# Nanobody mutants against a Deltaproteobacteria zinc-finger protein

The target was a transcription factor zinc-finger domain-containing protein from a Deltaproteobacteria bacterium.

Target sequence: MTNRETLEVLRKLGPEKVLDGMELCPSCDSLSPCIAMDGETVMHCPVCHDQGMVTVEAADRWRQAMRKLYGMREWPPYPADSR

Starting nanobody, numbered sequentially along the chain: QVQLVESGGGLVQAGGSLRLSCAVSGRTSSIYMDGWFRQAPGKEREFVAGIKSIRSRTYVADSAKGRFTISRDNAKNSVYLQMDSLKPEDTALYYCAALTRLIGGLRDYPKVYDYWGQGTQVTVSS

The predicted pose of the binder on its target:
Amino acid sequence: MTNRETLEVLRKLGPEKVLDGMELCPSCDSLSPCIAMDGETVMHCPVCHDQGMVTVEAADRWRQAMRKLYGMREWPPYPADSR
Amino acid sequence: QVQLVESGGGLVQAGGSLRLSCAVSGRTSSIYMDGWFRQAPGKEREFVAGIKSIRSRTYVADSAKGRFTISRDNAKNSVYLQMDSLKPEDTALYYCAALTRLIGGLRDYPKVYDYWGQGTQVTVSS
């Protein structure tokens, strides 16, 4: 399966679902780049570099870093409306 | 660096509608997402709805899905929460908040939001 095909399936499966060792980028949900609220500044995802997905290992490292940053004991459940 | 001012709260009968506004000023170039949270007495602050910038996805909590719509006016630097079919359980202090990190998976978690408004009260009577 190509990277593009994998990403398309992961977008349908939703966050935290795994296909071929990959998951949707937990930082941007494959929705980068995007425009900031000023309507003109382009924001790039520093985690997936706008690729939309990362390896499970990279996603786990990122979630662990965010847990430490915000003092969480565990990663909170992904919001239900994110698919 | 970012200021948020909510308005539009008030008293309304069950089944009625309200539109909340959030005027955003300051360093809007740093804002990834705006969210609405609410807090009823004796309860924790909970996510209601969120919106990213232009052509961005909207998110609505299950308790509000089909009833609330979040929208944005870039020209006015404002975010709106249209609340229809209001119920007494929607009674709460409603807050606008701004998220400056690309952390879409934590959008329900108040701690990740960097800037908050003072809140606007919504009271829904039977």
């Amino acid at each position: 399966m190509t990277n593009r095909e994998t990403l398309e399936v992961l977008r349908k499966l939703g966050p935290e679902k795994v296909l071929d060792g990959m998951e949707l980028c937990p930082s941007c949900d494959s929705l980068s780049p995007c425009i900031a609220m000023d309507g003109e500044t382009v924001m790039h995802c520093p985690v997936c570099h706008d690729q939309g997905m990362v390896t499970v290992e990279a996603a786990d490292r990122w979630r662990q870093a965010m847990r430490k940053l915000y003092g969480m004991r565990e990663w909170p459940p992904y919001p239900a409306d994110s698919r | 660096q970012v200021q948020l001012v909510e308005s539009g709260g008030g008293l309304v009968q069950a089944g009625g509608s309200l539109r909340l506004s959030c005027a955003v000023s300051g360093r809007t170039s740093s804002i990834y997402m705006d969210g609405w949270f609410r807090q009823a007495p004796g309860k924790e602050r909970e996510f209601v709805a969120g919106i990213k910038s232009i052509r961005s996805r909207t998110y609505v909590a299950d308790s509000a899905k089909g009833r609330f719509t979040i929208s944005r006016d870039n020209a006015k630097n404002s975010v709106y929460l249209q609340m229809d079919s209001l119920k007494p359980e929607d009674t709460a202090l409603y807050y606008c908040a701004a998220l400056t990190r690309l952390i879409g998976g934590l959008r329900d978690y108040p701690k990740v939001y960097d800037y908050w408004g003072q809140g606007t009260q919504v009271t829904v009577s039977s």

Every structure and binding outcome below was computed, and nothing was measured.

## I54S + D108Y

With I54S + D108Y, predicted binding was stronger than for the starting nanobody. In CDR2, Ser54 kept the contact that isoleucine had made with target Ile35 and added a hydrogen bond to its backbone. In CDR3, Asp108 had rested against target Pro79, whereas Tyr108 reached Pro76 as well, a pairing that suits an aromatic ring. Either mutation could have supplied the gain, and both entered the template, the best design so far.

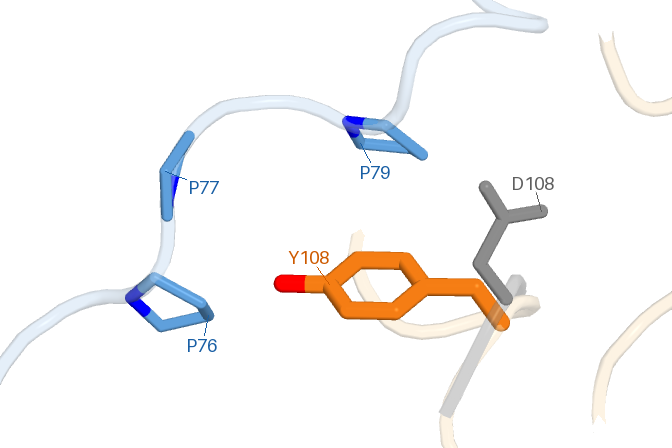
D108Y beside target Pro76, Pro77 and Pro79, with the old side chain gray, the new one orange and target residues blue. Each close-up shows one of several predicted models, with close polar atoms joined by dashes; the text follows the consensus of the predictions, so the two can differ.

## T28N + S54Y

T28N + S54Y was a poorer predicted binder than the template. Asn28 in CDR1 still touched target Met37 and Asp38, but without the backbone-to-backbone hydrogen bonds of Thr28. Tyr54 likewise stayed against target Ile35 while losing serine's bond to its backbone. The missing bonds probably mattered, though the cost could not be assigned to either site. Neither mutation was kept.

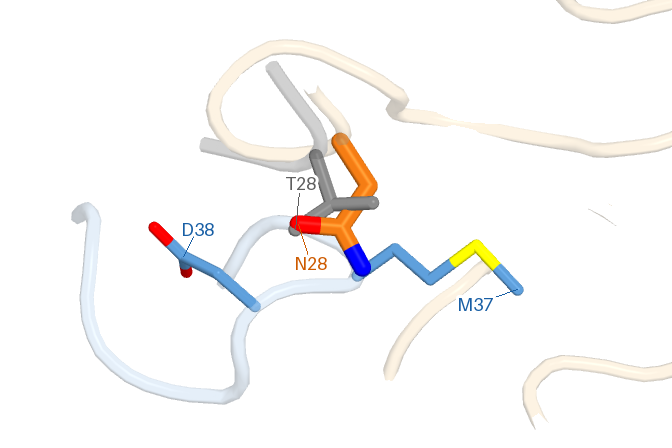
T28N with target Met37 and Asp38.

## S53W

S53W left predicted binding about the same. Ser53 in CDR2 had bonded to the backbone of target Ile35 and touched Ala36 and Met37; tryptophan retained only the Met37 contact. New contacts elsewhere, from binder Ser54 and Leu102 to target Cys34 and from binder Asn77 to Met37, may have compensated. The template kept serine.

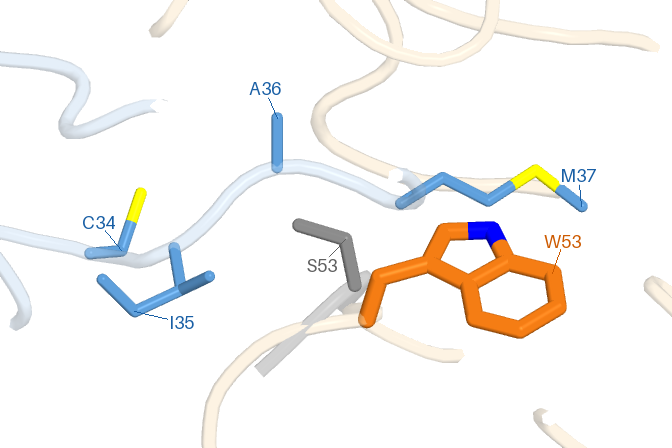
S53W with target Cys34, Ile35, Ala36 and Met37.

## S53W + L102K

The S53W + L102K mutant was predicted to bind far more weakly and was dropped. Trp53 behaved as it had alone, which pointed to the CDR3 lysine. The contacts did not explain the loss: Lys102 preserved leucine's backbone bond to target Ser27 and its contacts with Cys28, Met43, His44 and Cys45, and even bonded to the Met43 backbone. One possible reason was the cost of placing a charge in a largely nonpolar site.

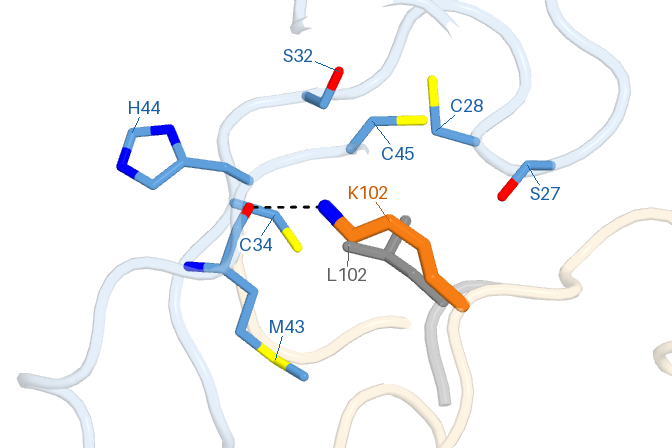
L102K among target Ser27, Cys28, Met43, His44 and Cys45.

## I103L + Y108I

I103L + Y108I came out level with the template in the prediction. In CDR3, Ile103 had touched target Trp62 and Tyr70, while leucine reached only Tyr70. Ile108 covered target Pro76 and Pro79 as tyrosine had, suggesting that an aliphatic side chain could also serve there. Binder Arg57 gained a salt bridge with target Asp81, but binder Arg55 came near the like-charged target Arg11. The template was unchanged.

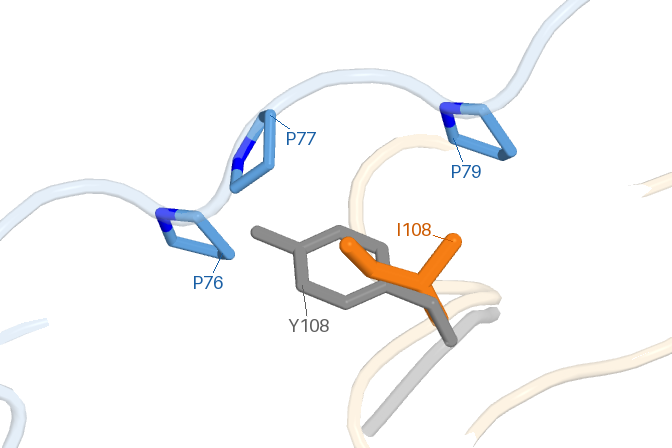
Y108I with target Pro76, Pro77 and Pro79.

## G105A

G105A was expected to help binding. Gly105 in CDR3 had only grazed target Pro26, Ser27 and Tyr78. Alanine nestled against target Pro26, Trp62, Trp75 and Tyr78 and formed a backbone-to-backbone hydrogen bond with Pro26. Its methyl group probably filled a small hollow among these rings, and alanine's lower flexibility may have steadied the loop. Ala105 joined the template.

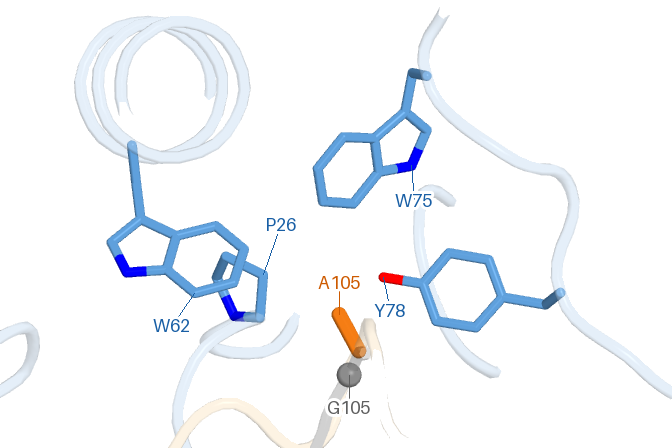
G105A among target Pro26, Trp62, Trp75 and Tyr78.

## I31G

I31G fell far behind the template in the prediction. Ile31 in CDR1 had lain against target Met37 and bonded to it backbone to backbone, whereas glycine merely brushed the area. Binder Val24 and Thr28 also lost their hold on Met37. The isoleucine therefore seemed to organize a cluster of contacts around this methionine, and it was retained.

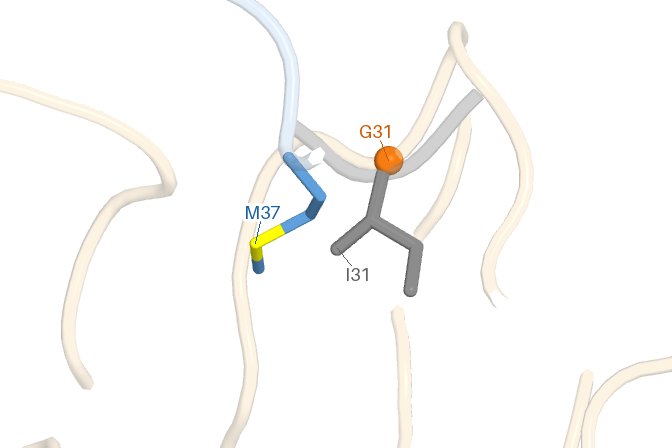
I31G beside target Met37.

## Y109M

Predicted binding was essentially unchanged by Y109M. Both tyrosine and methionine at this CDR3 position rested against target Met72, so the contact apparently did not depend on a ring or a hydroxyl. Tyr109 stayed in the template.

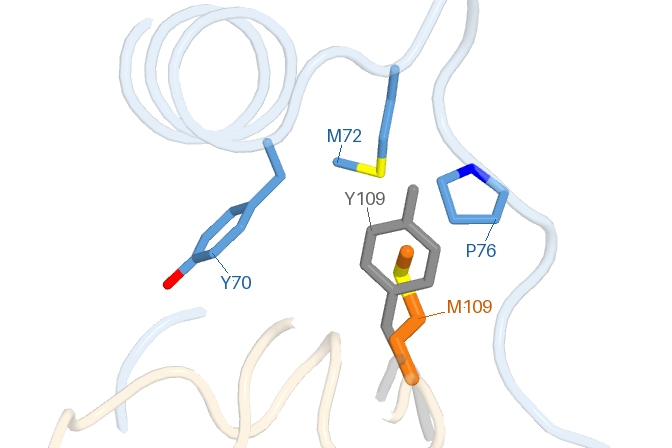
Y109M with target Tyr70, Met72 and Pro76.

## R55Y + G104N

R55Y + G104N was predicted to bind more tightly. Arg55 in CDR2 had touched target Leu31 and bonded to the backbone from Leu31 to Pro33. Tyrosine kept the bonds to Ser32 and Pro33 and spread its contact from Leu31 through Cys34. In CDR3, Asn104 preserved glycine's backbone bond with target Ser27 and added contacts with Cys28 and Asp29. The broader coverage may have outweighed the loss of hydrogen bonds at binder Ser53 and Ile103. Both mutations were carried forward, their separate effects unknown.

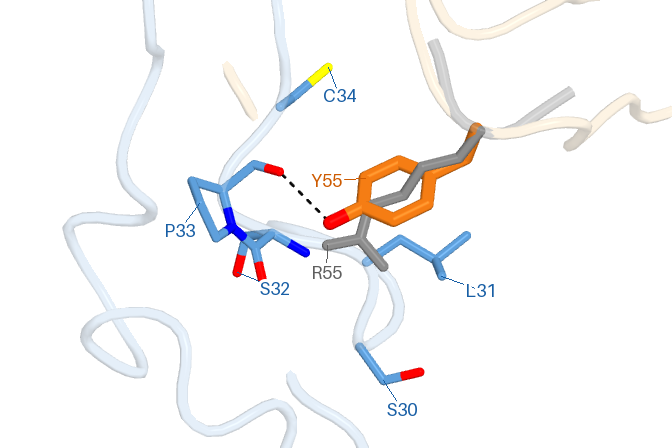
R55Y along target Leu31, Ser32, Pro33 and Cys34.

## Y32F + K52R

Y32F + K52R came out ahead in the prediction, and the pair entered the template. Phe32 in CDR1 kept tyrosine's contact with target Cys34 but not with Met43. In CDR2, Lys52 had touched target Leu31 and bonded to its backbone; arginine, whose guanidinium group can bridge carbonyls, bonded to the backbones of both Cys28 and Leu31. Binder Ser53 also recovered its bond to target Ile35. The added bonds offered a plausible explanation, but neither mutation was tested alone.

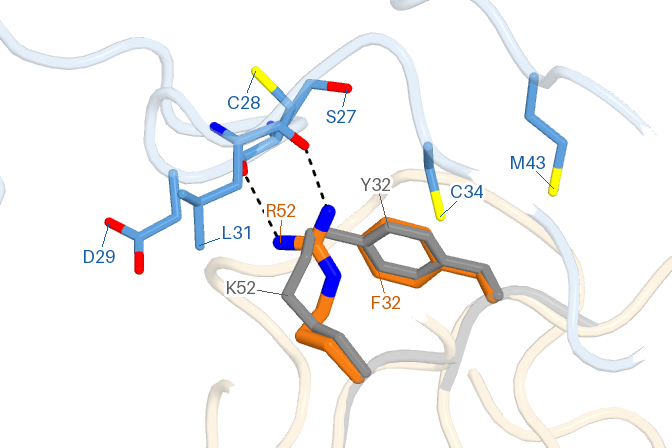
Y32F + K52R with target Cys28, Leu31, Cys34 and Met43.

## R107V + V112L

R107V + V112L was expected to hurt binding greatly and was not adopted. In CDR3, Arg107 had been only marginally in contact with target Arg83, and valine found no lasting partner. Leu112 touched target Tyr70 as Val112 had. However, binder Ile103 lost Tyr70, and binder Tyr59 lost its hydrogen bond to target Asp29. The larger leucine may have disturbed the fit around Tyr70, although the contacts at the mutated sites explained little.

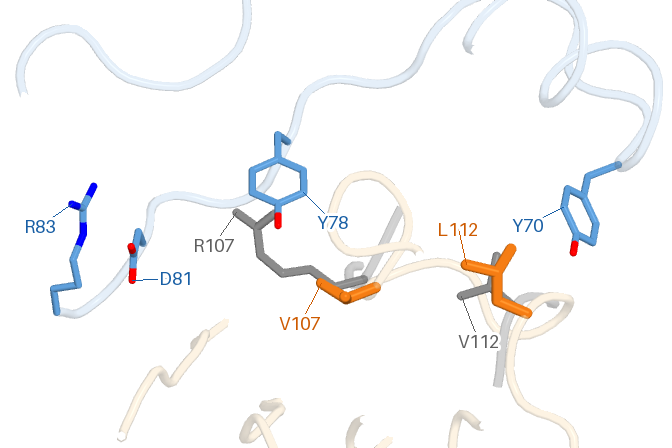
R107V + V112L with target Tyr70, Tyr78, Asp81 and Arg83.

## D34I + V112L

D34I + V112L was a much poorer predicted binder. Ile34 in CDR1 made firmer contact with target Met37 than aspartate had, and Leu112 again met target Tyr70. Meanwhile, binder Arg52 lost its bonds to target Cys28 and Leu31, and binder Tyr55 slipped off Leu31. A repeated large loss cast suspicion on V112L without isolating it. The template kept Asp34 and Val112.

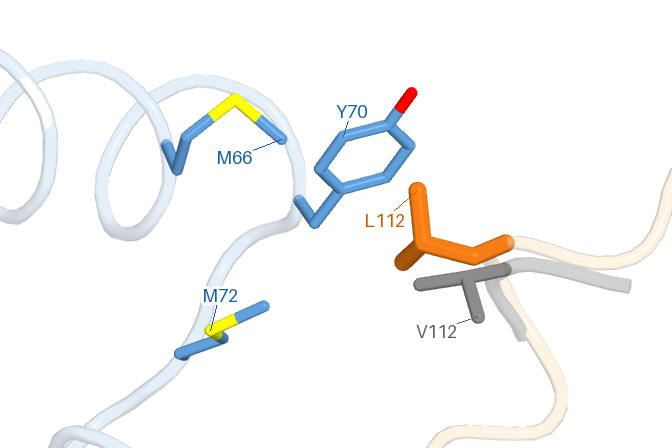
V112L with target Met66, Tyr70 and Met72.

## L102T

Predicted binding was weaker with L102T. Threonine kept the CDR3 backbone bond to target Ser27 and added a further hydrogen bond to it, but gave up leucine's contacts with Met43 and Cys45. Binder Ser53 also lost its bond to target Ile35. Together with the lysine result, this suggested that the site preferred nonpolar bulk to extra hydrogen bonding. Leu102 remained.

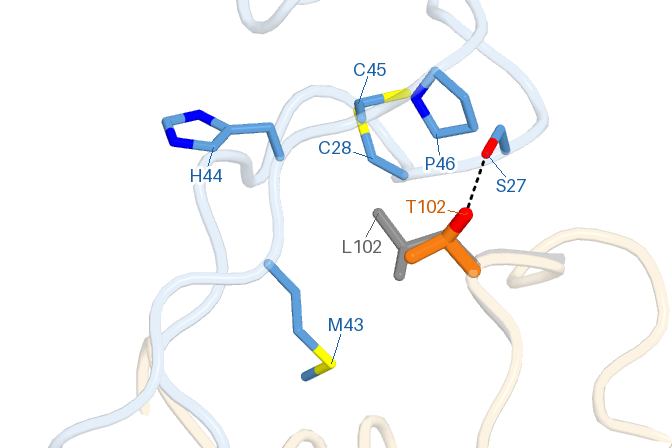
L102T with target Ser27, Met43 and Cys45.

## F32Y + L102K

F32Y + L102K came out behind in the prediction and was set aside. Restoring tyrosine in CDR1 exchanged the contact with target Cys34 for one with Met43 and a bond to the Ser27 backbone. Lys102 held on to target Ser27 and Met43 but touched His44 and Pro46 in place of Cys45. The result fitted a preference for leucine at 102, though Tyr32 could have contributed.

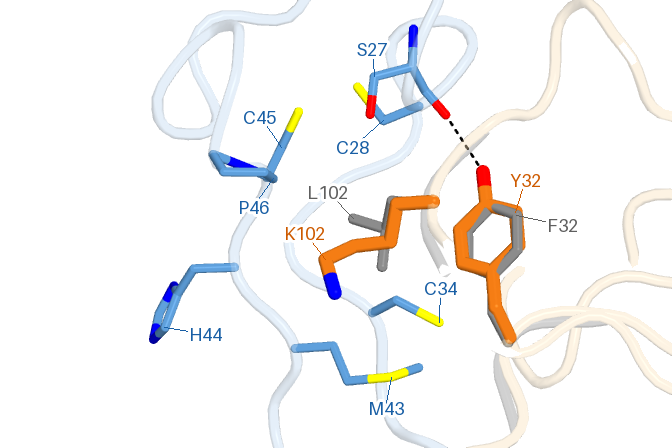
F32Y + L102K with target Ser27, Cys34, Met43 and Cys45.

## N104Y

N104Y made no clear difference to predicted binding. Tyrosine maintained the CDR3 backbone bond with target Ser27 and the contact with Cys28, but lost Asp29. Binder Arg57 gave up its salt bridge with Asp29, while binder Phe32 gained contacts with target Ile35 and Ala36, perhaps in compensation. The Ser27 bond had now persisted with glycine, asparagine and tyrosine. Asn104 was kept.

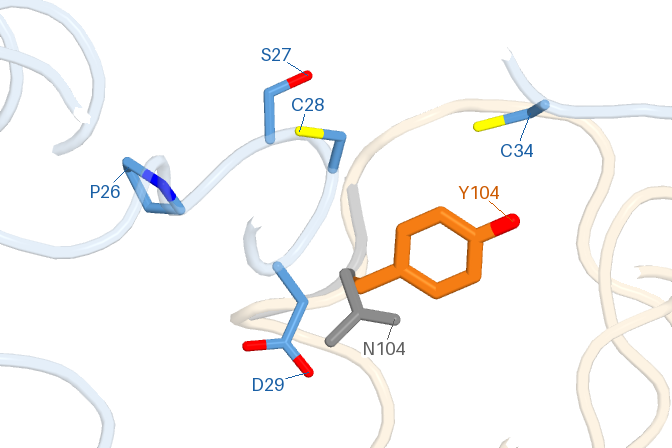
N104Y with target Ser27, Cys28 and Asp29.

## Y55W + V112Y

With Y55W + V112Y, predicted binding was much weaker. Trp55 in CDR2 still lay against target Leu31 and Ser32, but no longer covered Pro33, and one backbone bond shifted from Ser32 to Leu31. Tyr112 in CDR3 kept valine's contact with target Tyr70 and added a bond to its backbone. Elsewhere, binder Arg52 lost target Cys28, and binder Arg57 and Tyr59 lost their polar links to Asp29. Either larger side chain might have displaced these neighbors, and neither was retained.

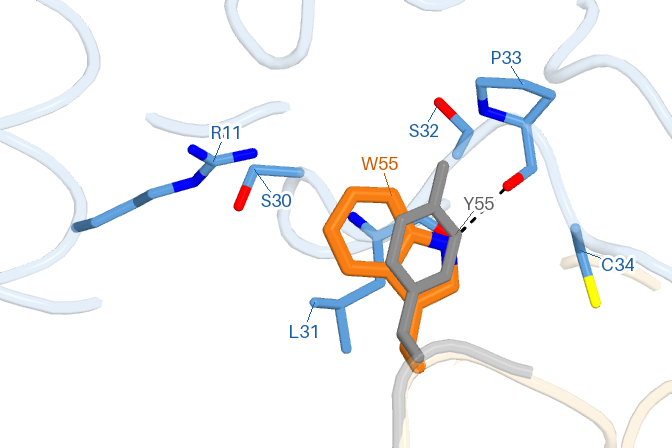
Y55W along target Leu31, Ser32 and Pro33.

## T28V + Y55N

The T28V + Y55N mutant was predicted to bind far more weakly than the template. Val28 in CDR1 still touched target Met37 and Asp38 but lost threonine's backbone bond with Asp38. Asn55 made no stable contact, abandoning tyrosine's hold on target Leu31 through Pro33, and binder Arg52 and Ser53 lost their bonds to the target backbone. This loosening of CDR2 seemed the likelier cause, though Val28 could not be cleared. Both mutations were discarded.

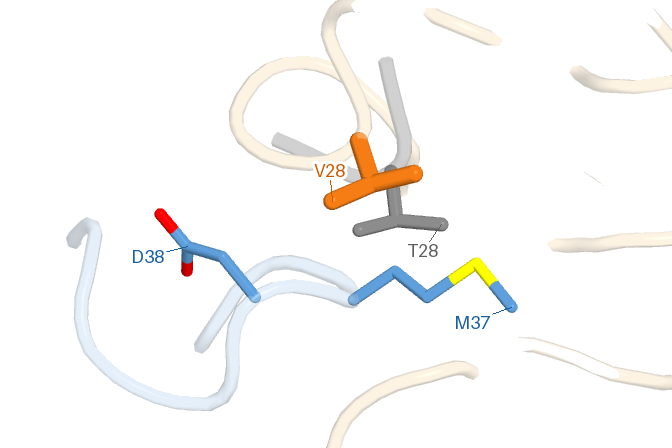
T28V with target Met37 and Asp38.

## The final design

The best design was the template reached with Y32F + K52R, which also carried I54S, R55Y, G104N, G105A and D108Y. It was a far better predicted binder than the starting nanobody, and its interface was modelled with confidence.

Final sequence: QVQLVESGGGLVQAGGSLRLSCAVSGRTSSIFMDGWFRQAPGKEREFVAGIRSSYSRTYVADSAKGRFTISRDNAKNSVYLQMDSLKPEDTALYYCAALTRLINALRYYPKVYDYWGQGTQVTVSS

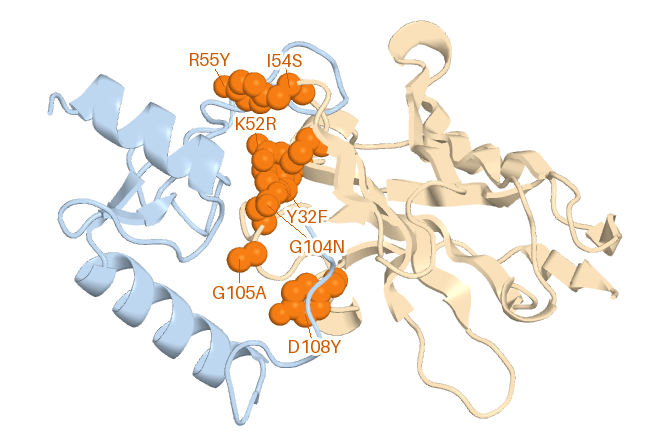
The final complex, with the target pale blue, the binder pale orange and side chains that differ from the start as orange spheres.

## What this target wants from a binder

The predictions favored nonpolar side chains fitted around hydrogen bonds to the target's backbone. The clearest evidence came from single mutations: binder Ile31 against target Met37, Leu102 against target Met43 and Cys45, and a small Ala105 among target Pro26, Trp62 and Trp75.

Paired mutations supported a CDR2 that followed the target loop from Cys28 to Ile35, with Arg52 and Ser54 bonding to its backbone and aromatic Tyr55 lying along it. Binder Thr28 paired with the backbone of target Met37 and Asp38, and Phe32 met target Cys34. In CDR3, binder Ile103 and Val112 covered target Tyr70. There appeared to be more latitude at binder positions 53, 104, 108 and 109, with the last two accepting aromatic or nonaromatic hydrophobic side chains.

The predictions argued against glycine at binder position 31 and lysine or threonine at 102. Replacing Thr28 or Tyr55, or enlarging Val112, also accompanied losses, though always alongside another mutation. Extra hydrogen bonds alone did not ensure stronger predicted binding, especially when nonpolar contacts or neighboring bonds were lost.